# Nanobody variants against phosphoenolpyruvate-protein phosphotransferase

Target, phosphoenolpyruvate-protein phosphotransferase from Enterobacterales: MPLIVEFTCELPNGVHARPASHVETLCNTFTSQIEWHNLRTDRKGSAKSALALIGTDTLAGDHCQLVISGADEQVACQRLSQWLRDEFPLCDAPLAEIKKQRTGAASGVVDPAESADLPRP

Starting nanobody, numbered sequentially along the chain: QLQLVESGGGLVQAGGSMRLSCAASGFLLKDESGWHRQAPGKQRELVAKIDGGGTGYDDSVKGRFTISRDNTKNTVYLQMNSLKVEDTAVYYCAAAVITGKIAVWYWGQGTQVTVSS

Predicted structure:
């Protein structure tokens, strides 16, 4: 029996190239087959292919499933569930913006005026 | 290892009763759990479900089947009364583990229930 992870896409811009690339990269670390199913569109694609993920037309608020089956399915399910909870909602932001949000302060910045003058991404 | 193990199936005559059990290991049964069945040549169908808000049943089993949960034994039960030949199926236990907004569904291997006339 495959493992099924149900979740809602909370990315404001849906699953376009940047989030799809993150999903693809993570899913390719497992030997299991991993299928992304968008329950609204009834489209399916391998979570190991960014193009297939984009083809599911997943938008903010869509209910989705990962269907996971293979020798490492327990490990994949555990890691993907954790990633979907903790990292997926943040994966569409530029890296510098993510680091600022997680740290709450500019790390290693010596000049407070420089921190206030940092160009916006 | 996170898993669900069904037991209690077997052969029973029409009009008889049977109780199925499903024990969870590796996680607590605190979210939705339930029973599905699949008869030969048919699609798997929900039979009964239980969660913190109550129980639900397929119309074909209402009044005959009762789902319950014993949290001290981490086990969900299906009491099946007034069994009919059409209740013959493989019965699967399913349970969700919800962490935040993520739900992971686990399924048992199934237990055969055969109702003879």
């Amino acid at each position: 029996m495959p493992l099924i992870v149900e979740f809602t896409c909370e990315l404001p811009n849906g699953v376009h190239a940047r989030p799809a690339s993150h999903v693809e990269t993570l899913c390719n670390t497992f030997t299991s087959q991993i299928e992304w199913h968008n329950l609204r569109t009834d489209r399916k694609g391998s979570a190991k292919s960014a193009l297939a993920l984009i083809g599911t037309d997943t938008l903010a608020g869509d209910h989705c499933q990962l269907v996971i089956s293979g020798a490492d399915e327990q490990v994949a399910c555990q890691r993907l569930s954790q990633w979907l909870r903790d990292e997926f909602p943040l994966c569409d932001a530029p890296l510098a913006e993510i680091k600022k949000q997680r740290t709450g302060a500019a790390s290693g910045v010596v000049d407070p005026a420089e921190s206030a003058d940092l160009p916006r991404p | 290892q996170l898993q669900l193990v069904e037991s209690g199936g077997g052969l029973v005559q029409a009009g008889g009763s049977m109780r199925l059990s499903c024990a969870a290991s590796g996680f607590l049964l605190k979210d939705e759990s339930g029973w599905h069945r699949q008869a030969p040549g048919k699609q798997r169908e929900l039979v009964a479900k239980i969660d913190g808000g109550g129980t639900g049943y397929d119309d074909s089993v209402k009044g005959r089947f009762t789902i319950s949960r014993d949290n001290t034994k981490n086990t969900v039960y299906l009491q099946m009364n007034s069994l009919k030949v059409e209740d013959t199926a493989v019965y699967y236990c399913a349970a969700a583990v919800i962490t935040g907004k993520i739900a992971v569904w686990y399924w048992g291997q199934g237990t055969q229930v055969t109702v003879s006339s």

All structures and binding outcomes here are computed predictions, not measurements.

## Thr99 to Asp, Lys101 to Tyr, Ala103 to Arg

Problem: Is this CDR3 variant predicted to bind better than the starting reference?

Solution: No, far worse, with no reliable pose. In the reference, Thr99 touches target Arg85, Lys101 forms a salt bridge with target Glu10, and Ala103 shares a backbone hydrogen bond with target Glu6. Losing the charge pair may contribute.

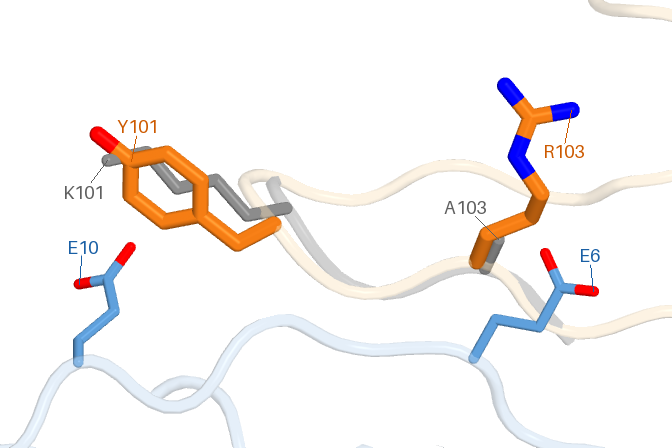
Lys101 to Tyr and Ala103 to Arg near target Glu6 and Glu10, with old side chains gray, new ones orange and target residues blue. In every panel, a dashed line is a polar contact in that particular model; the text follows the consensus of the predictions, so the two can differ.

## Gly56 to Ser, Ile98 to Tyr, Val104 to Ile

Problem: How do these replacements look for binding?

Solution: Promising: predicted binding improves, and this becomes the reference. Positions 56 (CDR2) and 98 (CDR3) lack steady contacts before and after. The longer Ile104 keeps target Cys77 and trades Val5 for Ser81, perhaps filling space better. Binder Thr99 also gains a hydrogen bond to target Arg85.

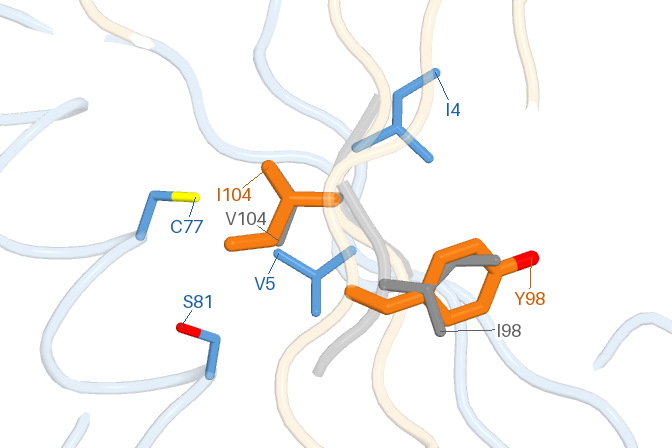
Val104 to Ile and Ile98 to Tyr, with target Val5, Cys77 and Ser81.

## Ser56 to Gly, Thr99 to Gln, Ile104 to Val

Problem: In which direction do these replacements shift affinity?

Solution: Downward; predicted affinity drops. The pose shifts, Gln99 only grazes target Arg85 where threonine made a hydrogen bond, and Val104 returns from target Ser81 to Val5. Either change could matter.

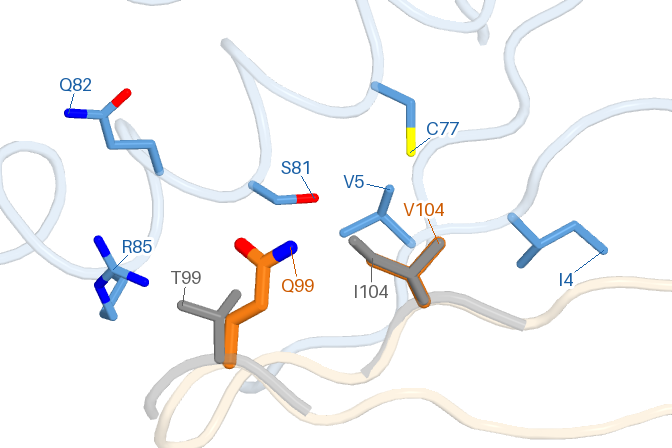
Ile104 to Val and Thr99 to Gln, with target Cys77, Ser81 and Arg85.

## Gly100 to Leu, Ile102 to Val

Problem: Should this variant bind worse than the reference?

Solution: Yes, it is predicted far worse and finds no dependable pose. Reference Ile102 rests against Ser81, Leu84 and Arg85 on a target helix, while Gly100 skims that arginine. Valine may underfill the site, or leucine may restrict the loop.

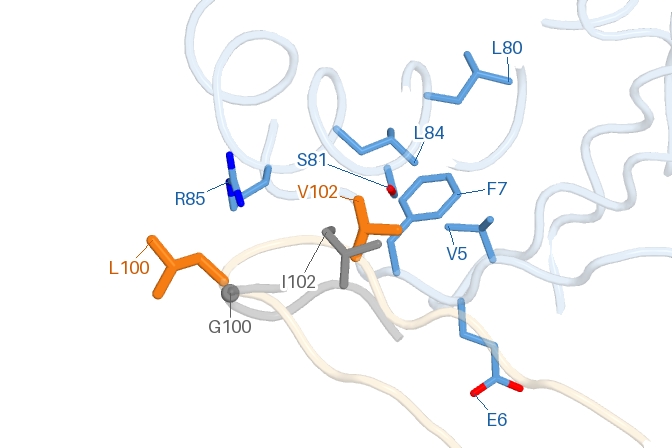
Ile102 to Val and Gly100 to Leu on the earlier pose, with target Leu84 and Arg85.

## Glu32 to Tyr, Gly100 to Arg

Problem: With these replacements, is binding tightened or loosened?

Solution: Tightened, by prediction, and both carry forward. Arg100 lies against target Arg85 and forms a salt bridge with target Asp86, which may offset the like charges. Position 32 (CDR1) has no steady contact either way. As the pose shifts, Lys101 gains packing with target Glu10 and Arg85, and Ile102 with target Val5. Thr99's hydrogen bond and the packing against target Ser81 are lost.

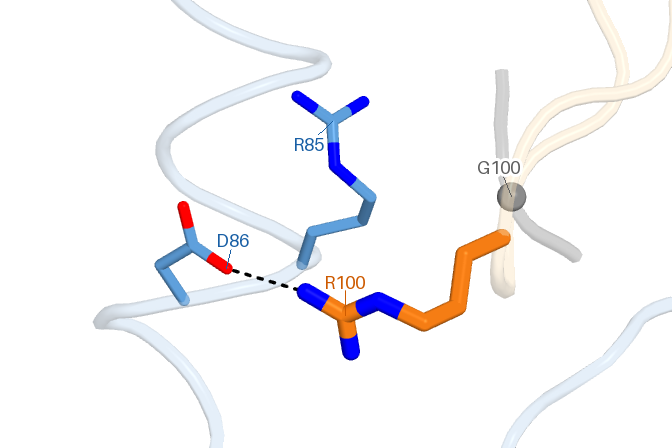
Gly100 to Arg near target Arg85 and Asp86, with the old binder on the new pose.

## Val97 to Leu, Arg100 to Gly, Lys101 to Thr

Problem: Is this variant predicted to be the better binder?

Solution: No, predicted worse. The salt bridges to target Asp86 and Glu10 disappear, and Ile102 leaves target Val5. Position 97 makes no lasting contact in either form, so removing positive charge beside acidic partners seems the likelier cause.

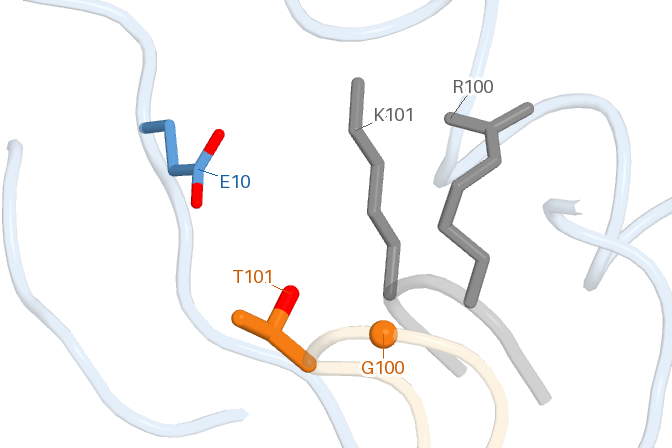
Lys101 to Thr and Arg100 to Gly, with target Glu10 and the old binder on the new pose.

## Tyr98 to Arg, Ile104 to Val

Problem: How does this pair look for binding?

Solution: Poor; modelled binding deteriorates. In the current reference Tyr98 lies against target Pro112, a typical ring-on-ring contact that arginine loses. Val104 still meets target Cys77 but offers less hydrophobic surface, and the pose moves. Both replacements may contribute.

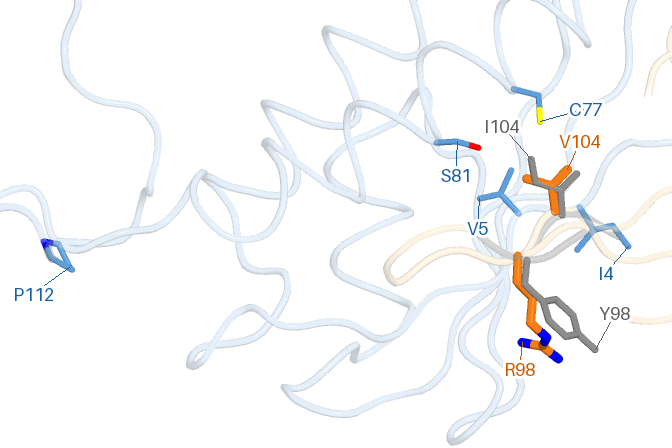
Ile104 to Val and Tyr98 to Arg, with target Cys77 and Pro112.

## Ala103 to Phe, Trp105 to Gly

Problem: Which way do these replacements move affinity?

Solution: Sharply downward in the prediction, with no trustworthy pose. Reference Ala103 and Trp105 pair their backbones with target strand residues Glu6 and Ile4, and the tryptophan packs against both. Glycine removes that ring and may loosen the strand; phenylalanine may crowd it.

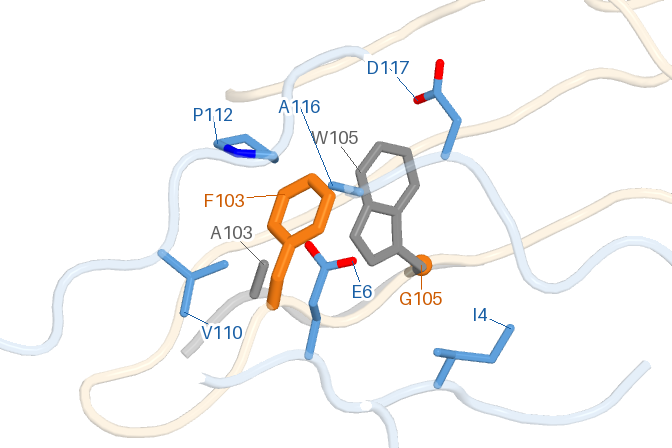
Trp105 to Gly and Ala103 to Phe on the earlier pose, with target Ile4 and Glu6.

## Ile102 to Trp, Trp105 to Asn

Problem: Should we expect weaker binding from this variant?

Solution: Yes, far weaker binding is predicted, and its placement is uncertain. Tryptophan may be too large for Ile102's place among target Val5, Leu84 and Arg85. Small, polar asparagine probably cannot cover target Ile4 and Glu6 as Trp105 does.

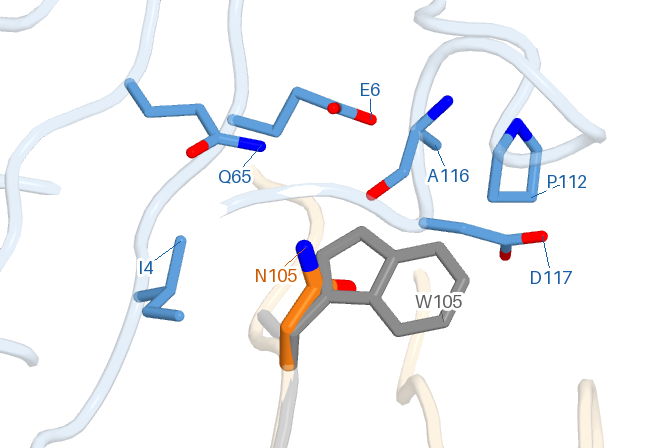
Trp105 to Asn on the earlier pose, with target Ile4 and Glu6.

## Arg100 to Tyr, Ile102 to Tyr

Problem: Do two tyrosines tighten or loosen binding?

Solution: Predicted binding loosens greatly, and no convincing pose emerges. Tyr100 lacks the charge for a salt bridge with target Asp86, while Tyr102 may overfill the site beside target Val5 and Leu84.

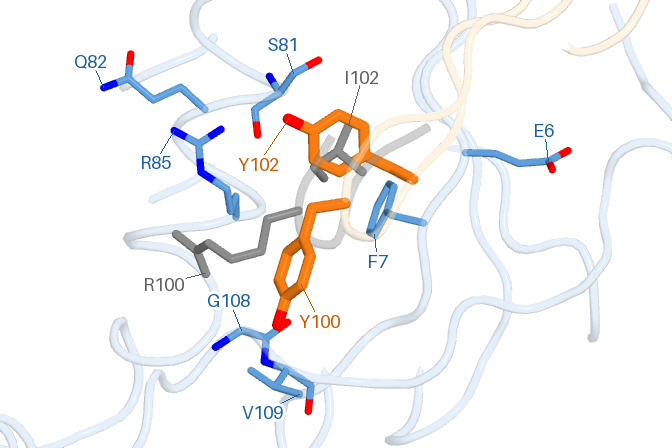
Ile102 to Tyr and Arg100 to Tyr, with target Phe7, Ser81 and Arg85.

## Thr99 to Asn, Lys101 to Asp

Problem: Is this variant predicted to beat the reference?

Solution: No, it is predicted far worse. Asp101 puts negative charge beside target Glu10, probably turning attraction into repulsion. Asn99, like threonine, only brushes target Arg85. Ile102 trades target Val5 for Phe7, and Trp105 loses a hydrogen bond to target Glu6.

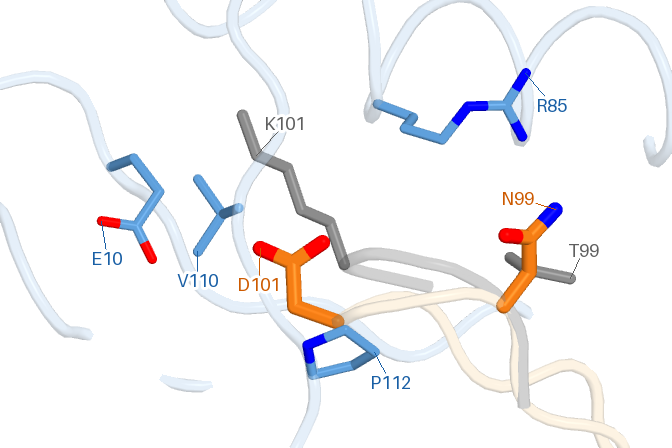
Lys101 to Asp and Thr99 to Asn near target Glu10 and Arg85, with the old binder on the new pose.

## Ala103 to Val, Tyr106 to Val

Problem: How do two valines look for binding?

Solution: Very promising: computed binding improves greatly, making this the reference. Val103 keeps the backbone bond to target Glu6, and Val106 the packing against target Leu3. In the framework, Gln1 takes over Leu2's packing against target Gln74, and Tyr92 reaches target Met1. These modest changes hardly explain the gain, though beta-branched valines favor extended backbones and may steady the strand pairing.

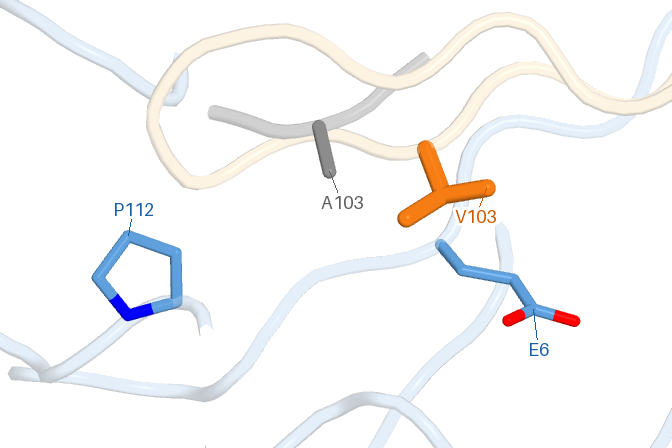
Ala103 to Val, with target Glu6 and Pro112.

## Tyr32 to Lys, Val103 to Leu, Ile104 to Leu

Problem: In which direction does affinity shift here?

Solution: Predicted affinity falls steeply, leaving the pose unresolved. Reference Tyr32 only grazes target Arg120, whereas Val103 bonds to target Glu6 and Ile104 meets target Cys77. Leucine is hydrophobic too but lacks beta branching, so shape may matter; Lys32 could also contribute.

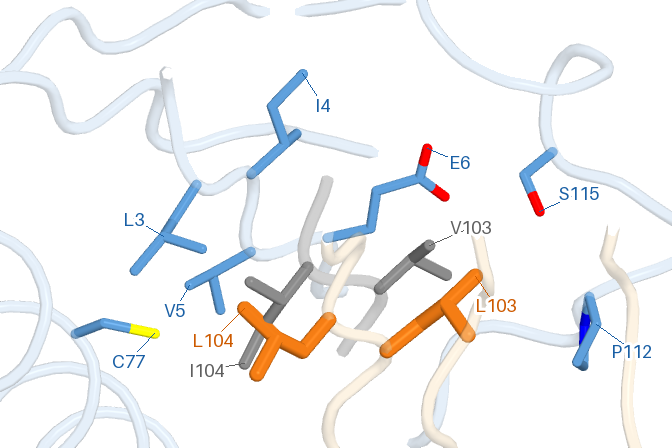
Val103 to Leu and Ile104 to Leu, with target Glu6 and Cys77.

## Ile102 to Val, Val103 to Phe

Problem: Should this variant fall behind the reference?

Solution: Yes, far behind in predicted binding, without a reliable pose. Shortening Ile102 may weaken packing with target Val5 and Leu84, and Phe103 may disturb pairing with target Glu6. Each replacement appears in an earlier poor variant, though never alone.

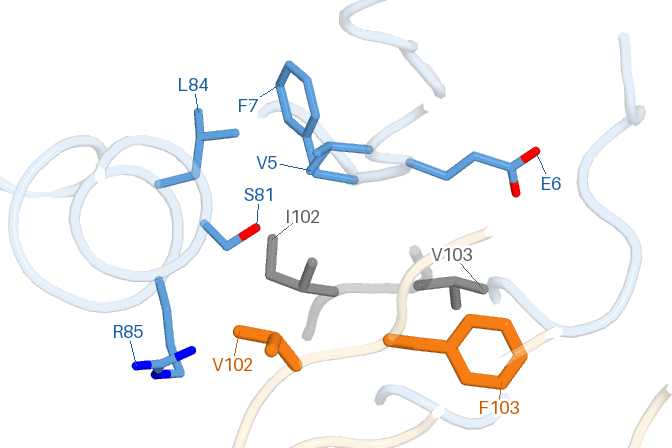
Val103 to Phe and Ile102 to Val on the earlier pose, with target Val5, Glu6 and Leu84.

## Arg100 to Gln, Val103 to Ala

Problem: With this pair, is binding tightened or loosened?

Solution: Loosened, as modelled. Reference Arg100 now packs against target Arg85 without the Asp86 bridge, and glutamine scarcely reaches it. Ala103 keeps its backbone bond but may favor the strand less. Lys101 shifts its packing from target Glu10 to Val109, and Ile102 loses target Val5.

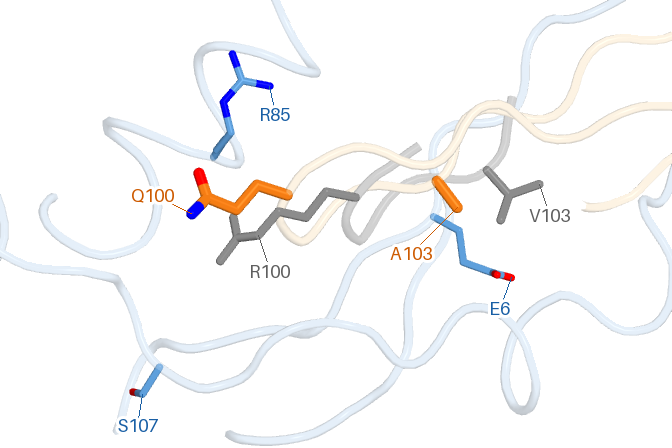
Val103 to Ala and Arg100 to Gln, with target Glu6 and Arg85.

## Lys101 to Leu, Ile102 to Thr

Problem: Is this variant predicted to bind better?

Solution: No, far worse, and it cannot be placed with confidence. Leucine cannot form the salt bridge to target Glu10, and threonine's hydroxyl probably suits target Val5 and Leu84 poorly.

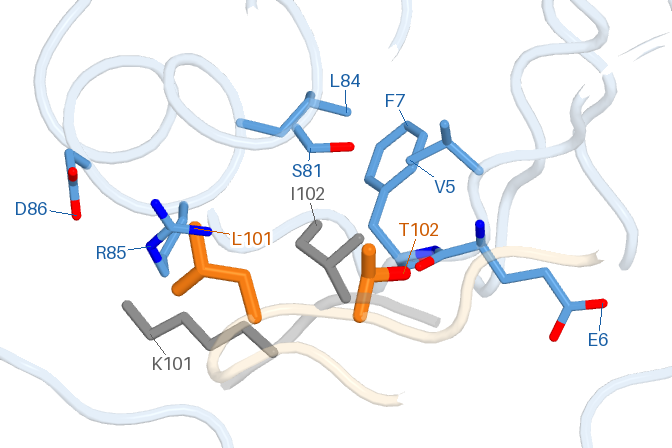
Lys101 to Leu and Ile102 to Thr on the earlier pose, with target Val5, Leu84 and Arg85.

## Tyr32 to Val, Arg100 to Lys, Trp105 to Phe

Problem: How does this trio look for binding?

Solution: Poor; predicted binding weakens. Lys100 keeps the contact with target Arg85, and binder Val32 and His36 gain target Leu118. Phe105 retains strand pairing and packing and trades target Arg120 for Pro119. However, it lacks tryptophan's ring NH and loses the hydrogen bond to target Glu6, a plausible cost.

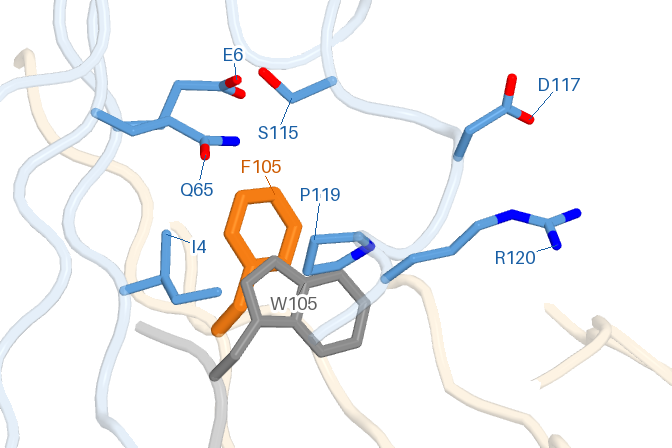
Trp105 to Phe, with target Ile4, Glu6, Pro119 and Arg120.

## What the predictions favor

The best design is the Ala103 to Val, Tyr106 to Val variant, predicted to bind far better than the start. It also carries Glu32 to Tyr, Gly56 to Ser, Ile98 to Tyr, Gly100 to Arg and Val104 to Ile.

Final sequence: QLQLVESGGGLVQAGGSMRLSCAASGFLLKDYSGWHRQAPGKQRELVAKIDGGGTSYDDSVKGRFTISRDNTKNTVYLQMNSLKVEDTAVYYCAAAVYTRKIVIWVWGQGTQVTVSS

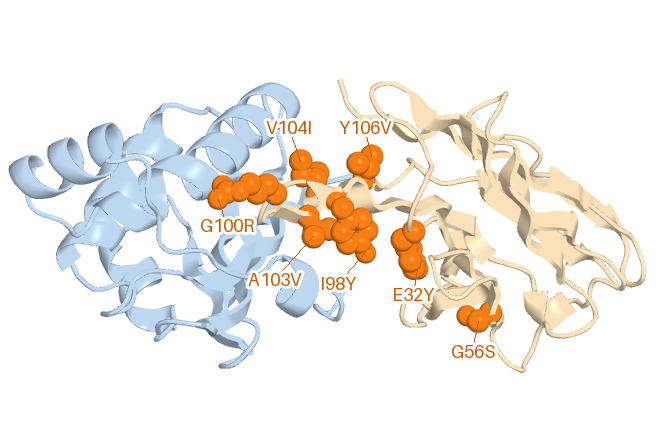
The final complex, with the target pale blue, the binder pale orange and side chains changed from the start as orange spheres.

The predictions favor a CDR3 whose residues 100 to 106 carry the interface, pairing backbones with the target strand at Ile4 and Glu6. Since replacements always come in groups, individual preferences are inferences.

On the binder, the favored side chains are a long arginine at 100 against target Arg85, a positive lysine at 101 for target Glu10, and hydrophobic isoleucines at 102, for target Val5 and Leu84, and 104, for target Cys77. Compact valines suit 103 and 106, while Trp105 supplies both broad packing and a hydrogen bond.

The predictions disfavor removing or reversing the charge at 101, shrinking or enlarging Ile102, placing large side chains at 103, and giving up Ile104 or Trp105.